# Side-chain replacements in a nanobody against phosphoribosyl-ATP pyrophosphatase

The target was phosphoribosyl-ATP pyrophosphatase from Alphaproteobacteria: MDTLARLEQVIAERRSASPDSSYVAKLNAKGIEAVAQKVGEEAVETIIAALSESREEVIGESADLIFHLLVLLQSRRIKLSEVMEELDRREGTSGLEEKASRKDN

The starting nanobody, numbered sequentially along its chain, was: QVQLQESGGGLVQPGGSLRLSCAASGLNLDHYILSWYRQAPGKERELVATTILGDVFTQYADSVKGRFTISRDNAKNTVSLQMNSLKPEDTAVYYCNLVSRRRRRGPNYWGQGTQVTVSS

In silico complex, binder last:
């Protein structure tokens, strides 16, 4: 099981944990607005790191961003696999979809 | 203003258990990497357990894996180390450590240490 799948499972399990003992539960208890704010904050930190900090800072901030995106997806009951399937669909249909619009309609 | 207060050390027989606690006043634990270190006489200080969020990014030294559990209590603002199945080799001074999760030059806080002695 890859790292993202393991994290997704842990995040799902922590959904029902006590906010006193779990960061994920604490964040979820504050609501989707707090989760969304964390995603935005980590995105900004990643941009700052990419523009002016070391490789290690970029890796660290990117990890934080990915983690909080997974929390946000869980709060909306979206599985990571659904996001990956959408990316796969875009990759597989880009050329064919462009051509389909010119004749059949 | 920032203080780490460790407690829970003591003398225990092999196979016994202890729970160490580290009260962190003046800090939001969410912003720190939370760790326990130990130092036995004549040896270098070694990492025992670490966690970034208390329940997700948790790692243990191989010598304590399966026996020790790091945890946090947000209401009490404490970090704990539950130590089970203690061995004489676990005898050491144990230190609580909090390091900023971001920016390499962030604060690094250490407790004063608490003695754990495991003897038959």
């Amino acid at each position: 099981m890859d790292t993202l799948a393991r994290l997704e499972q842990v995040i799902a399990e922590r959904r029902s944990a006590s906010p006193d003992s779990s960061y994920v539960a604490k964040l979820n208890a504050k609501g989707i607005e707090a989760v969304a704010q964390k995603v935005g904050e980590e995105a900004v930190e990643t941009i700052i790191a990419a523009l002016s900090e070391s490789r290690e800072e970029v890796i660290g901030e990117s990890a934080d961003l990915i983690f909080h995106l997974l929390v946000l997806l869980q709060s909306r009951r979206i599985k990571l696999s659904e996001v990956m399937e959408e990316l796969d669909r875009r990759e597989g249909t880009s050329g064919l979809e462009e051509k389909a619009s010119r004749k059949d309609n | 203003q920032v203080q780490l207060q460790e407690s829970g050390g003591g003398l225990v027989q092999p196979g016994g258990s202890l729970r160490l606690s580290c009260a962190a006043s003046g800090l939001n634990l969410d912003h720190y990497i939370l760790s326990w270190y130990r130092q036995a006489p004549g040896k270098e200080r070694e990492l025992v357990a670490t966690t970034i969020l208390g329940d997700v990014f948790t790692q243990y030294a191989d010598s304590v894996k399966g026996r020790f559990t790091i945890s946090r209590d947000n209401a009490k603002n404490t970090v704990s180390l539950q130590m089970n199945s203690l061995k004489p080799e676990d005898t050491a001074v144990y230190y609580c450590n909090l390091v900023s999760r971001r920016r390499r030059r962030g604060p690094n806080y250490w407790g004063q240490g608490t003695q754990v002695t495991v003897s038959s």

All structures and effects on binding were computed, and none was tested experimentally.

Variant 1. L53I with R101K came out behind the parent, the starting nanobody, in the prediction. In the parent, L53 of CDR2 lay against target Y23 and F67, while R101 of CDR3 formed a salt bridge with target D64. Isoleucine branches nearer the backbone and lysine has fewer hydrogen-bond donors than arginine, so either may have fitted less well. The variant could not be placed reliably enough to tell.

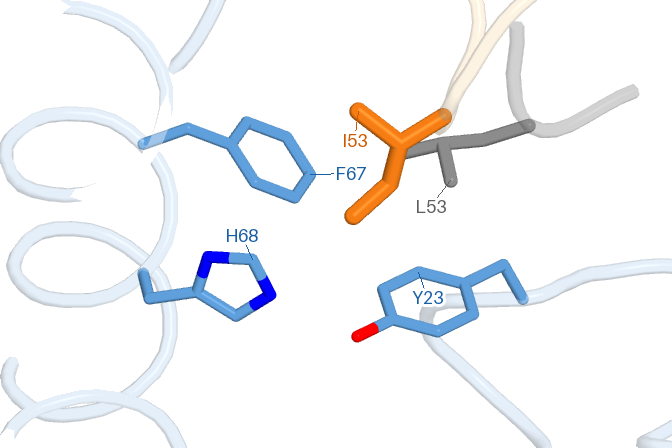
L53I on the parent's pose near target Y23, F67 and H68, with the old side chain gray, the new one orange and target residues blue. Here and below, any dashes link polar atoms that lie close in one sampled model; the discussion ignores those that don't recur across predictions.

Variant 2. N28D, R102K and P107E together drew level with the parent in the calculation and were not kept. Lysine at CDR3 position 102 preserved arginine's salt bridges to target E42, E61 and D64, although its packing shifted from E45 to E61. A positive charge apparently sufficed here. Binder position 28 only grazed target K26 before and after, and 107 remained without a lasting contact.

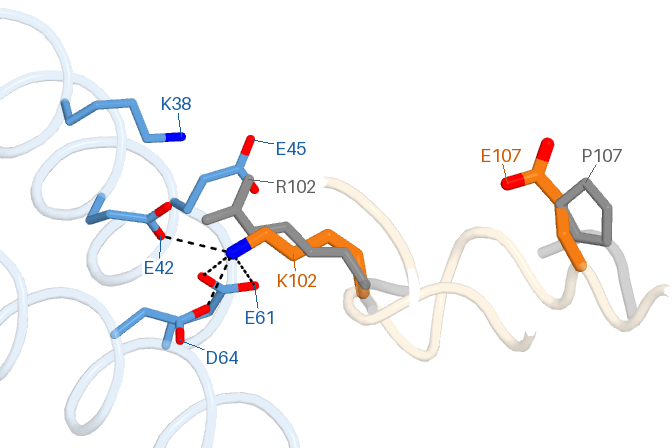
R102K and P107E, with target K38, E42, E45, E61 and D64.

Variant 3. The calculation disfavored D30A with L53V. D30 of CDR1 had rested on target Y23 and paired with K26, an ionic interaction that alanine cannot make. Valine also shortened the binder side chain facing target Y23 and F67. Both losses were plausible causes, but no dependable pose emerged.

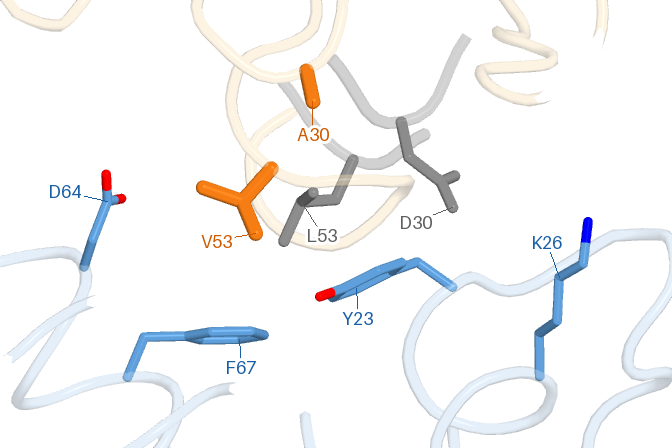
L53V and D30A, with target Y23, K26, D64 and F67.

Variant 4. R101K with R104K fell behind in the prediction, and its binding mode was uncertain. These CDR3 arginines had formed salt bridges with target D64 and E57, respectively. Since the charges were preserved, the result suggested that arginine's reach or broad guanidinium group mattered at one or both sites.

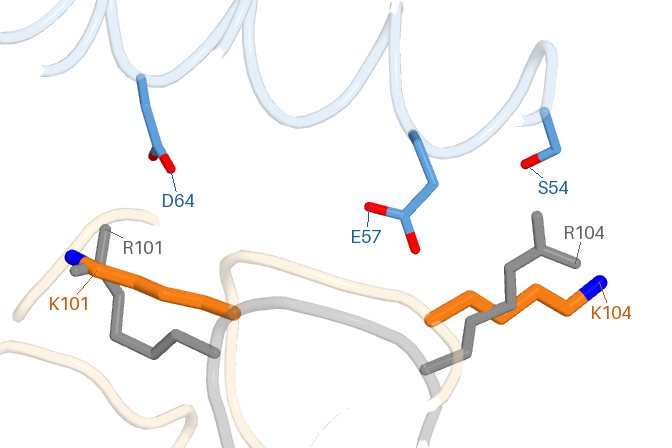
R104K and R101K, with target S54, E57 and D64.

Variant 5. L53T, F57Y and R104Q were jointly disfavored by the calculation. The CDR2 replacements brought hydroxyl groups to nonpolar contacts, where L53 had met target Y23 and F67 and binder F57 had met target L7 and F67. Glutamine removed the charge that paired with target E57. Without a trustworthy pose, these possible costs could not be separated.

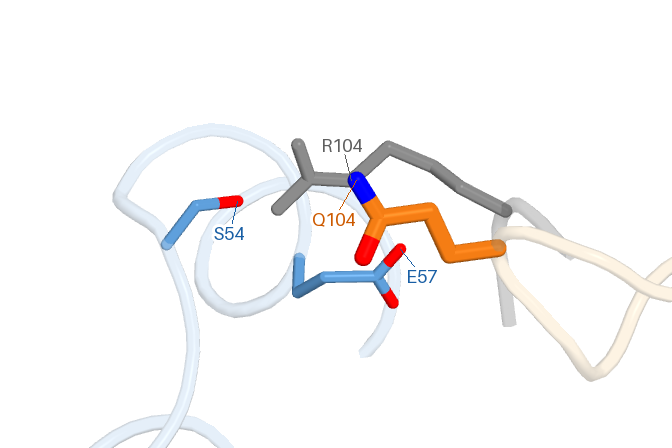
R104Q laid onto the parent's pose, with target S54 and E57.

Variant 6. N28T with R102K came out behind in the prediction and found no convincing placement. Binder N28 had only brushed target K26, whereas R102 had bridged to E42, E61 and D64. Lysine had maintained those bridges in variant 2, so the parent's contacts did not readily explain this result.

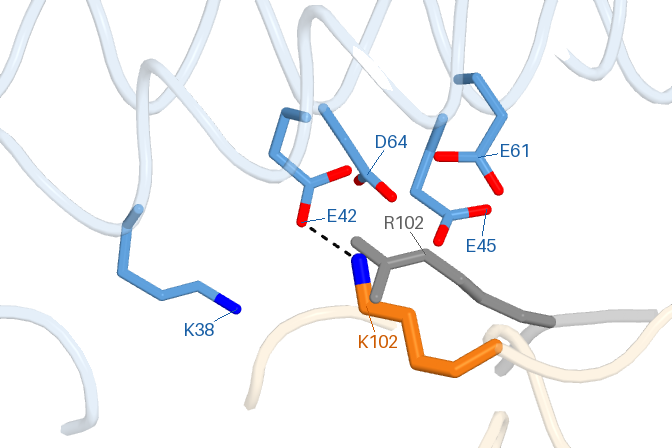
R102K, with target K38, E42, E45, E61 and D64.

Variant 7. L53Y, V56M and R103Q came out ahead in the prediction, and this variant became the parent. Tyrosine kept leucine's packing against target Y23 and F67, now offering a ring to these aromatic neighbors. The longer methionine retained target F67 and also reached V10. In CDR3, R103 had hardly met target E57, but Q103 packed against it and made a backbone hydrogen bond. Fuller packing may have helped, though no replacement was tested alone.

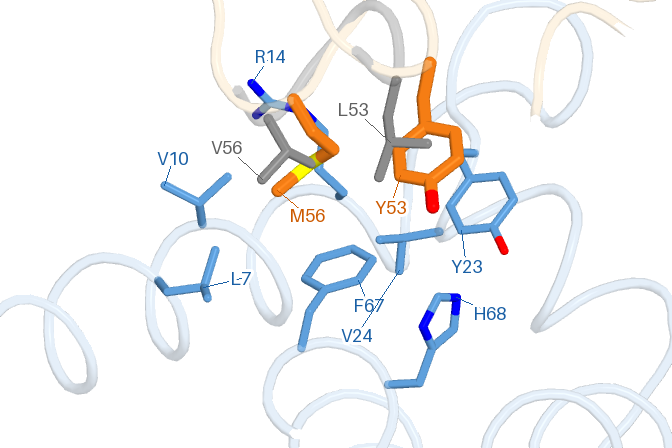
V56M and L53Y, with target L7, V10, R14, Y23, V24, F67 and H68.

Variant 8. The calculation strongly disfavored M56F, R101Q and R105Y, leaving the pose unresolved. A rigid ring may have fitted poorly where flexible M56 had lain against target V10 and F67. The CDR3 replacements also removed positive charges that had paired with the target, R101 with D64 and R105 with E45.

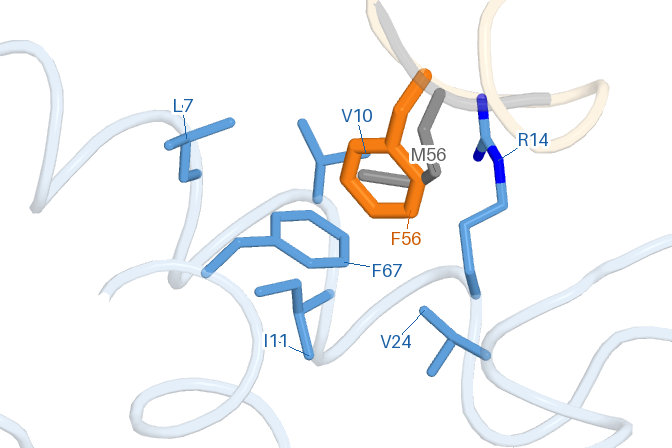
M56F, with target L7, V10, I11, R14, V24 and F67.

Variant 9. D55E with Q103Y finished far behind in the prediction, with no reliable pose. D55 of CDR2 had made a salt bridge and a backbone hydrogen bond with target R14, along with hydrogen bonds to S22 and the backbone of Y23. Glutamate keeps the charge, but its extra methylene could have upset this close arrangement. Tyrosine also added bulk where Q103 had met target E57.

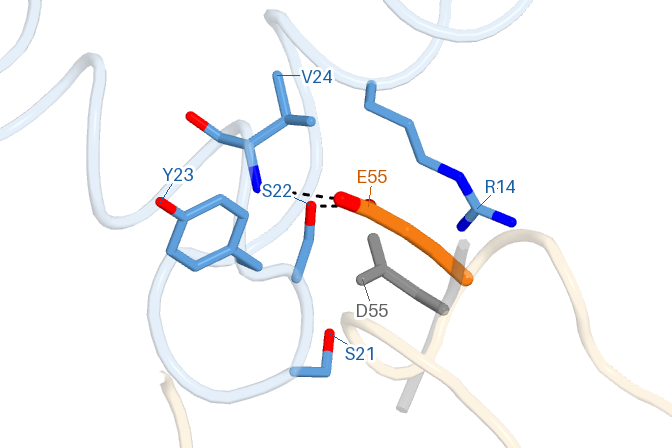
D55E, with target R14, S21, S22, Y23 and V24.

Variant 10. I52R with R105M was favored by the calculation and became the parent. In CDR2, I52 had made no lasting contact, while R52 just reached target D64. M105 gave up the salt bridge to target E45. Elsewhere, binder R101 gained a bridge to target E42, and Q103 lost its packing on E57. Moving a positive charge toward D64 may have helped, but these mixed changes offered no clear explanation.

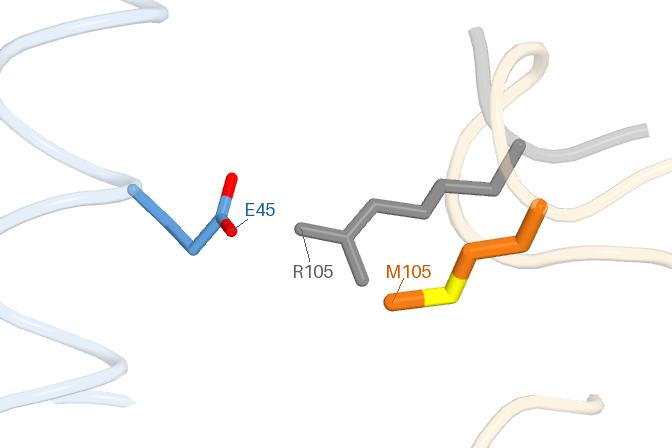
R105M, with target E45.

Variant 11. D30S, D55E and R102Q were heavily disfavored by the calculation, and the complex could not be modeled with confidence. Serine removed the charge facing target K26, and glutamine removed the one bridging to target E42, E45 and E61. D55E again lengthened the side chain at target R14 and S22. Its presence in another steep decline suggested a need for aspartate, without isolating that effect.

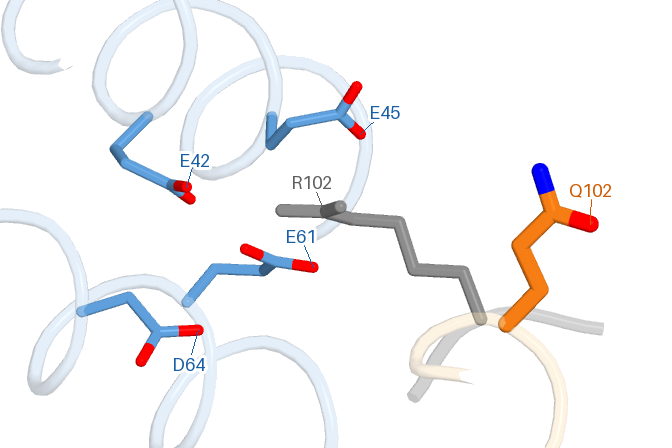
R102Q laid onto the parent's pose, with target E42, E45, E61 and D64.

Variant 12. The prediction put R101H with R104G behind the parent. R101 had paired with target E42 and D64, and R104 with target E45 and E53. Histidine, shorter and mostly neutral, only skimmed target E61 and D64, while glycine scarcely reached target E57. Binder Y53 gained a hydrogen bond to target D64 and packing on H68, apparently too little to offset the lost salt bridges.

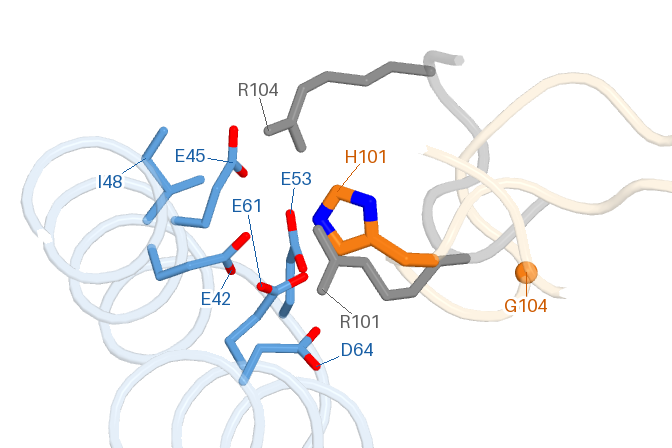
R101H and R104G, with target E42, E45, I48, E53, E61 and D64.

Variant 13. N28D with L34S came out ahead in the prediction and was carried forward as the parent. Neither CDR1 position held a steady target contact before or after, so any effect was probably indirect. Binder Y53 gained a hydrogen bond to target D64 and packing on D64 and H68, while framework R72 no longer sat near the like-charged target K26. Binder R101, however, lost its bridges to E42 and D64. N28D had appeared in the neutral variant 2, which hinted at a role for L34S, though the backgrounds differed.

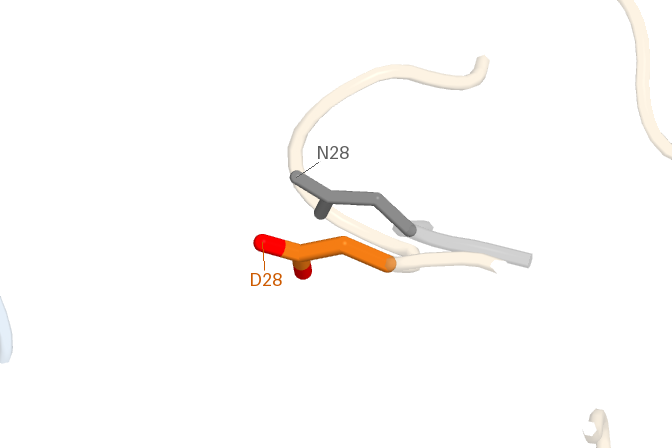
N28D, with no target residue close enough to be drawn.

Variant 14. Y53L with R102K was disfavored by the calculation. Leucine still packed on target Y23 and F67 but lacked tyrosine's contacts with H68 and D64, including the hydrogen bond. K102 bridged to target E42 and E61 where arginine had bridged to E42 and E45, and binder R101 recovered its bridges to E42 and D64. With ion pairing still well supplied, the loss of tyrosine seemed the likelier cause.

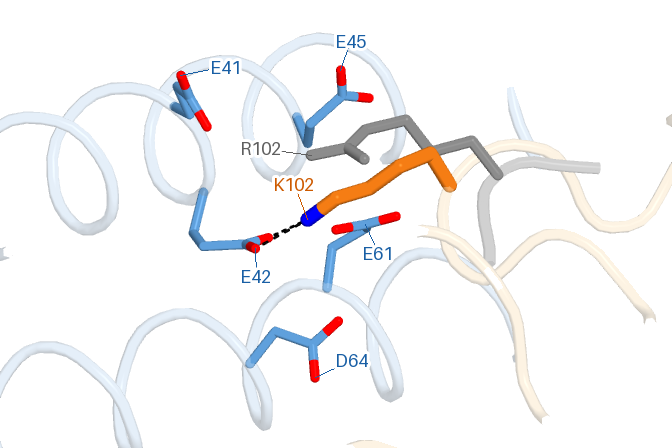
R102K, with target E41, E42, E45, E61 and D64.

Variant 15. Y53V with R102N trailed far behind in the prediction. The small valine retained only target Y23, losing F67, H68 and D64. Neutral N102 made a hydrogen bond to target E45 in place of salt bridges to E42 and E45. Binder D55 also lost its hydrogen bond to target S22. R101 regained its bridge to E42, but that apparently could not make up for losses in both loops.

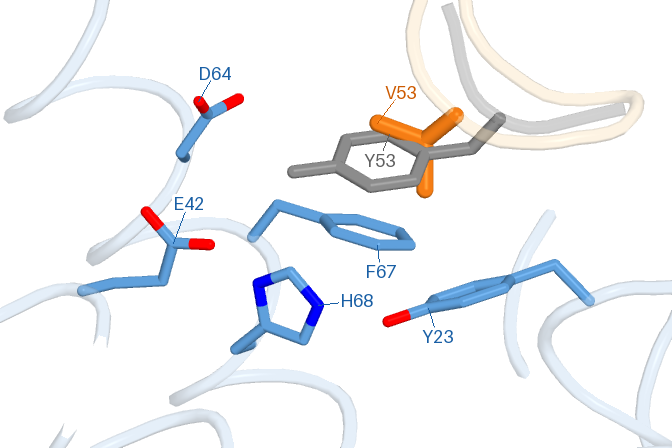
Y53V, with target Y23, E42, D64, F67 and H68.

Variant 16. D55Y with R102L was strongly disfavored by the calculation and yielded no credible pose. Tyrosine put a bulky, neutral ring where aspartate had engaged target R14, S22 and Y23. Leucine could not replace arginine's salt bridges to target E42 and E45. Either mismatch could have contributed.

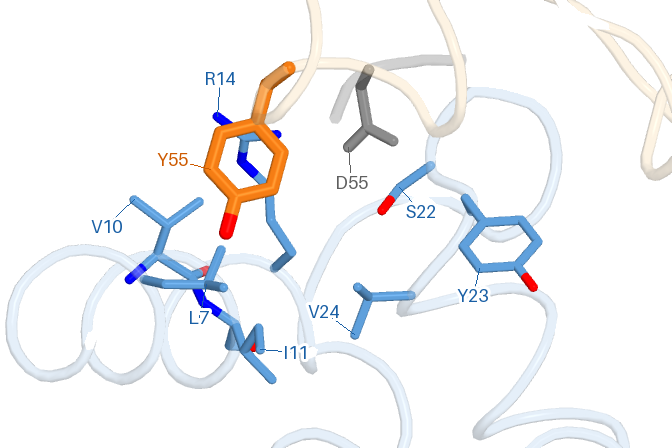
D55Y laid onto the parent's pose, with target L7, V10, I11, R14, S22, Y23 and V24.

The best design overall was variant 13, carrying N28D, L34S, I52R, L53Y, V56M, R103Q and R105M. It came out far ahead of the starting nanobody in the prediction, with moderate confidence in its interface. Its sequence was: QVQLQESGGGLVQPGGSLRLSCAASGLDLDHYISSWYRQAPGKERELVATTRYGDMFTQYADSVKGRFTISRDNAKNTVSLQMNSLKPEDTAVYYCNLVSRRQRMGPNYWGQGTQVTVSS

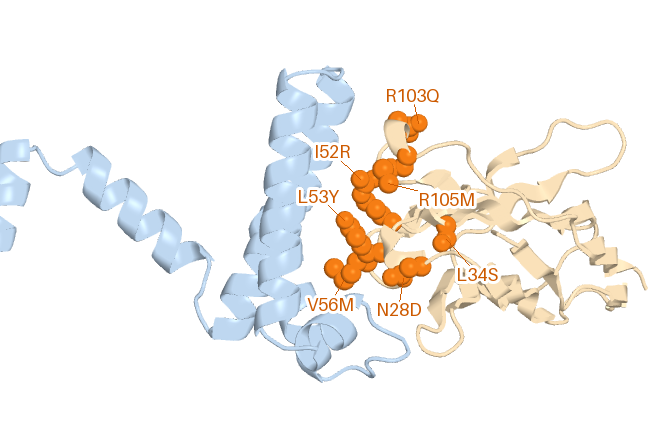
The final complex, with the target pale blue, the binder pale orange and side chains that differ from the start shown as orange spheres.

The predictions favored a binder whose CDR2 covered the nonpolar surface around target F67. Position 53 suited tyrosine, which packed on target Y23, F67 and H68 and hydrogen-bonded to D64. Flexible M56 reached target V10, R14, V24 and F67, while binder F57 covered L7 and F67. Beside this patch, the models favored short acidic side chains, with D55 at target R14 and S22 and D30 at target K26. Framework N74, never varied, added hydrogen bonds to the backbone of target P19 and D20.

Against the target's acidic surface, the predictions favored well-placed positive charges. In the final model, binder R52 paired with target D64, R102 with E42 and E45, and R104 with E45 and E53, while neutral Q103 packed on target E57. Not every arginine was needed, since those at 103 and 105 were replaced in favored variants. R101 ended without a salt bridge and near the like-charged target K38, although every variant replacing it came out behind.

The calculations argued against small, beta-branched residues at binder position 53, larger residues at 55, and loss of charge at 30, 102 or 104. Because replacements were always tested in combination, these preferences remained inferences about the individual positions.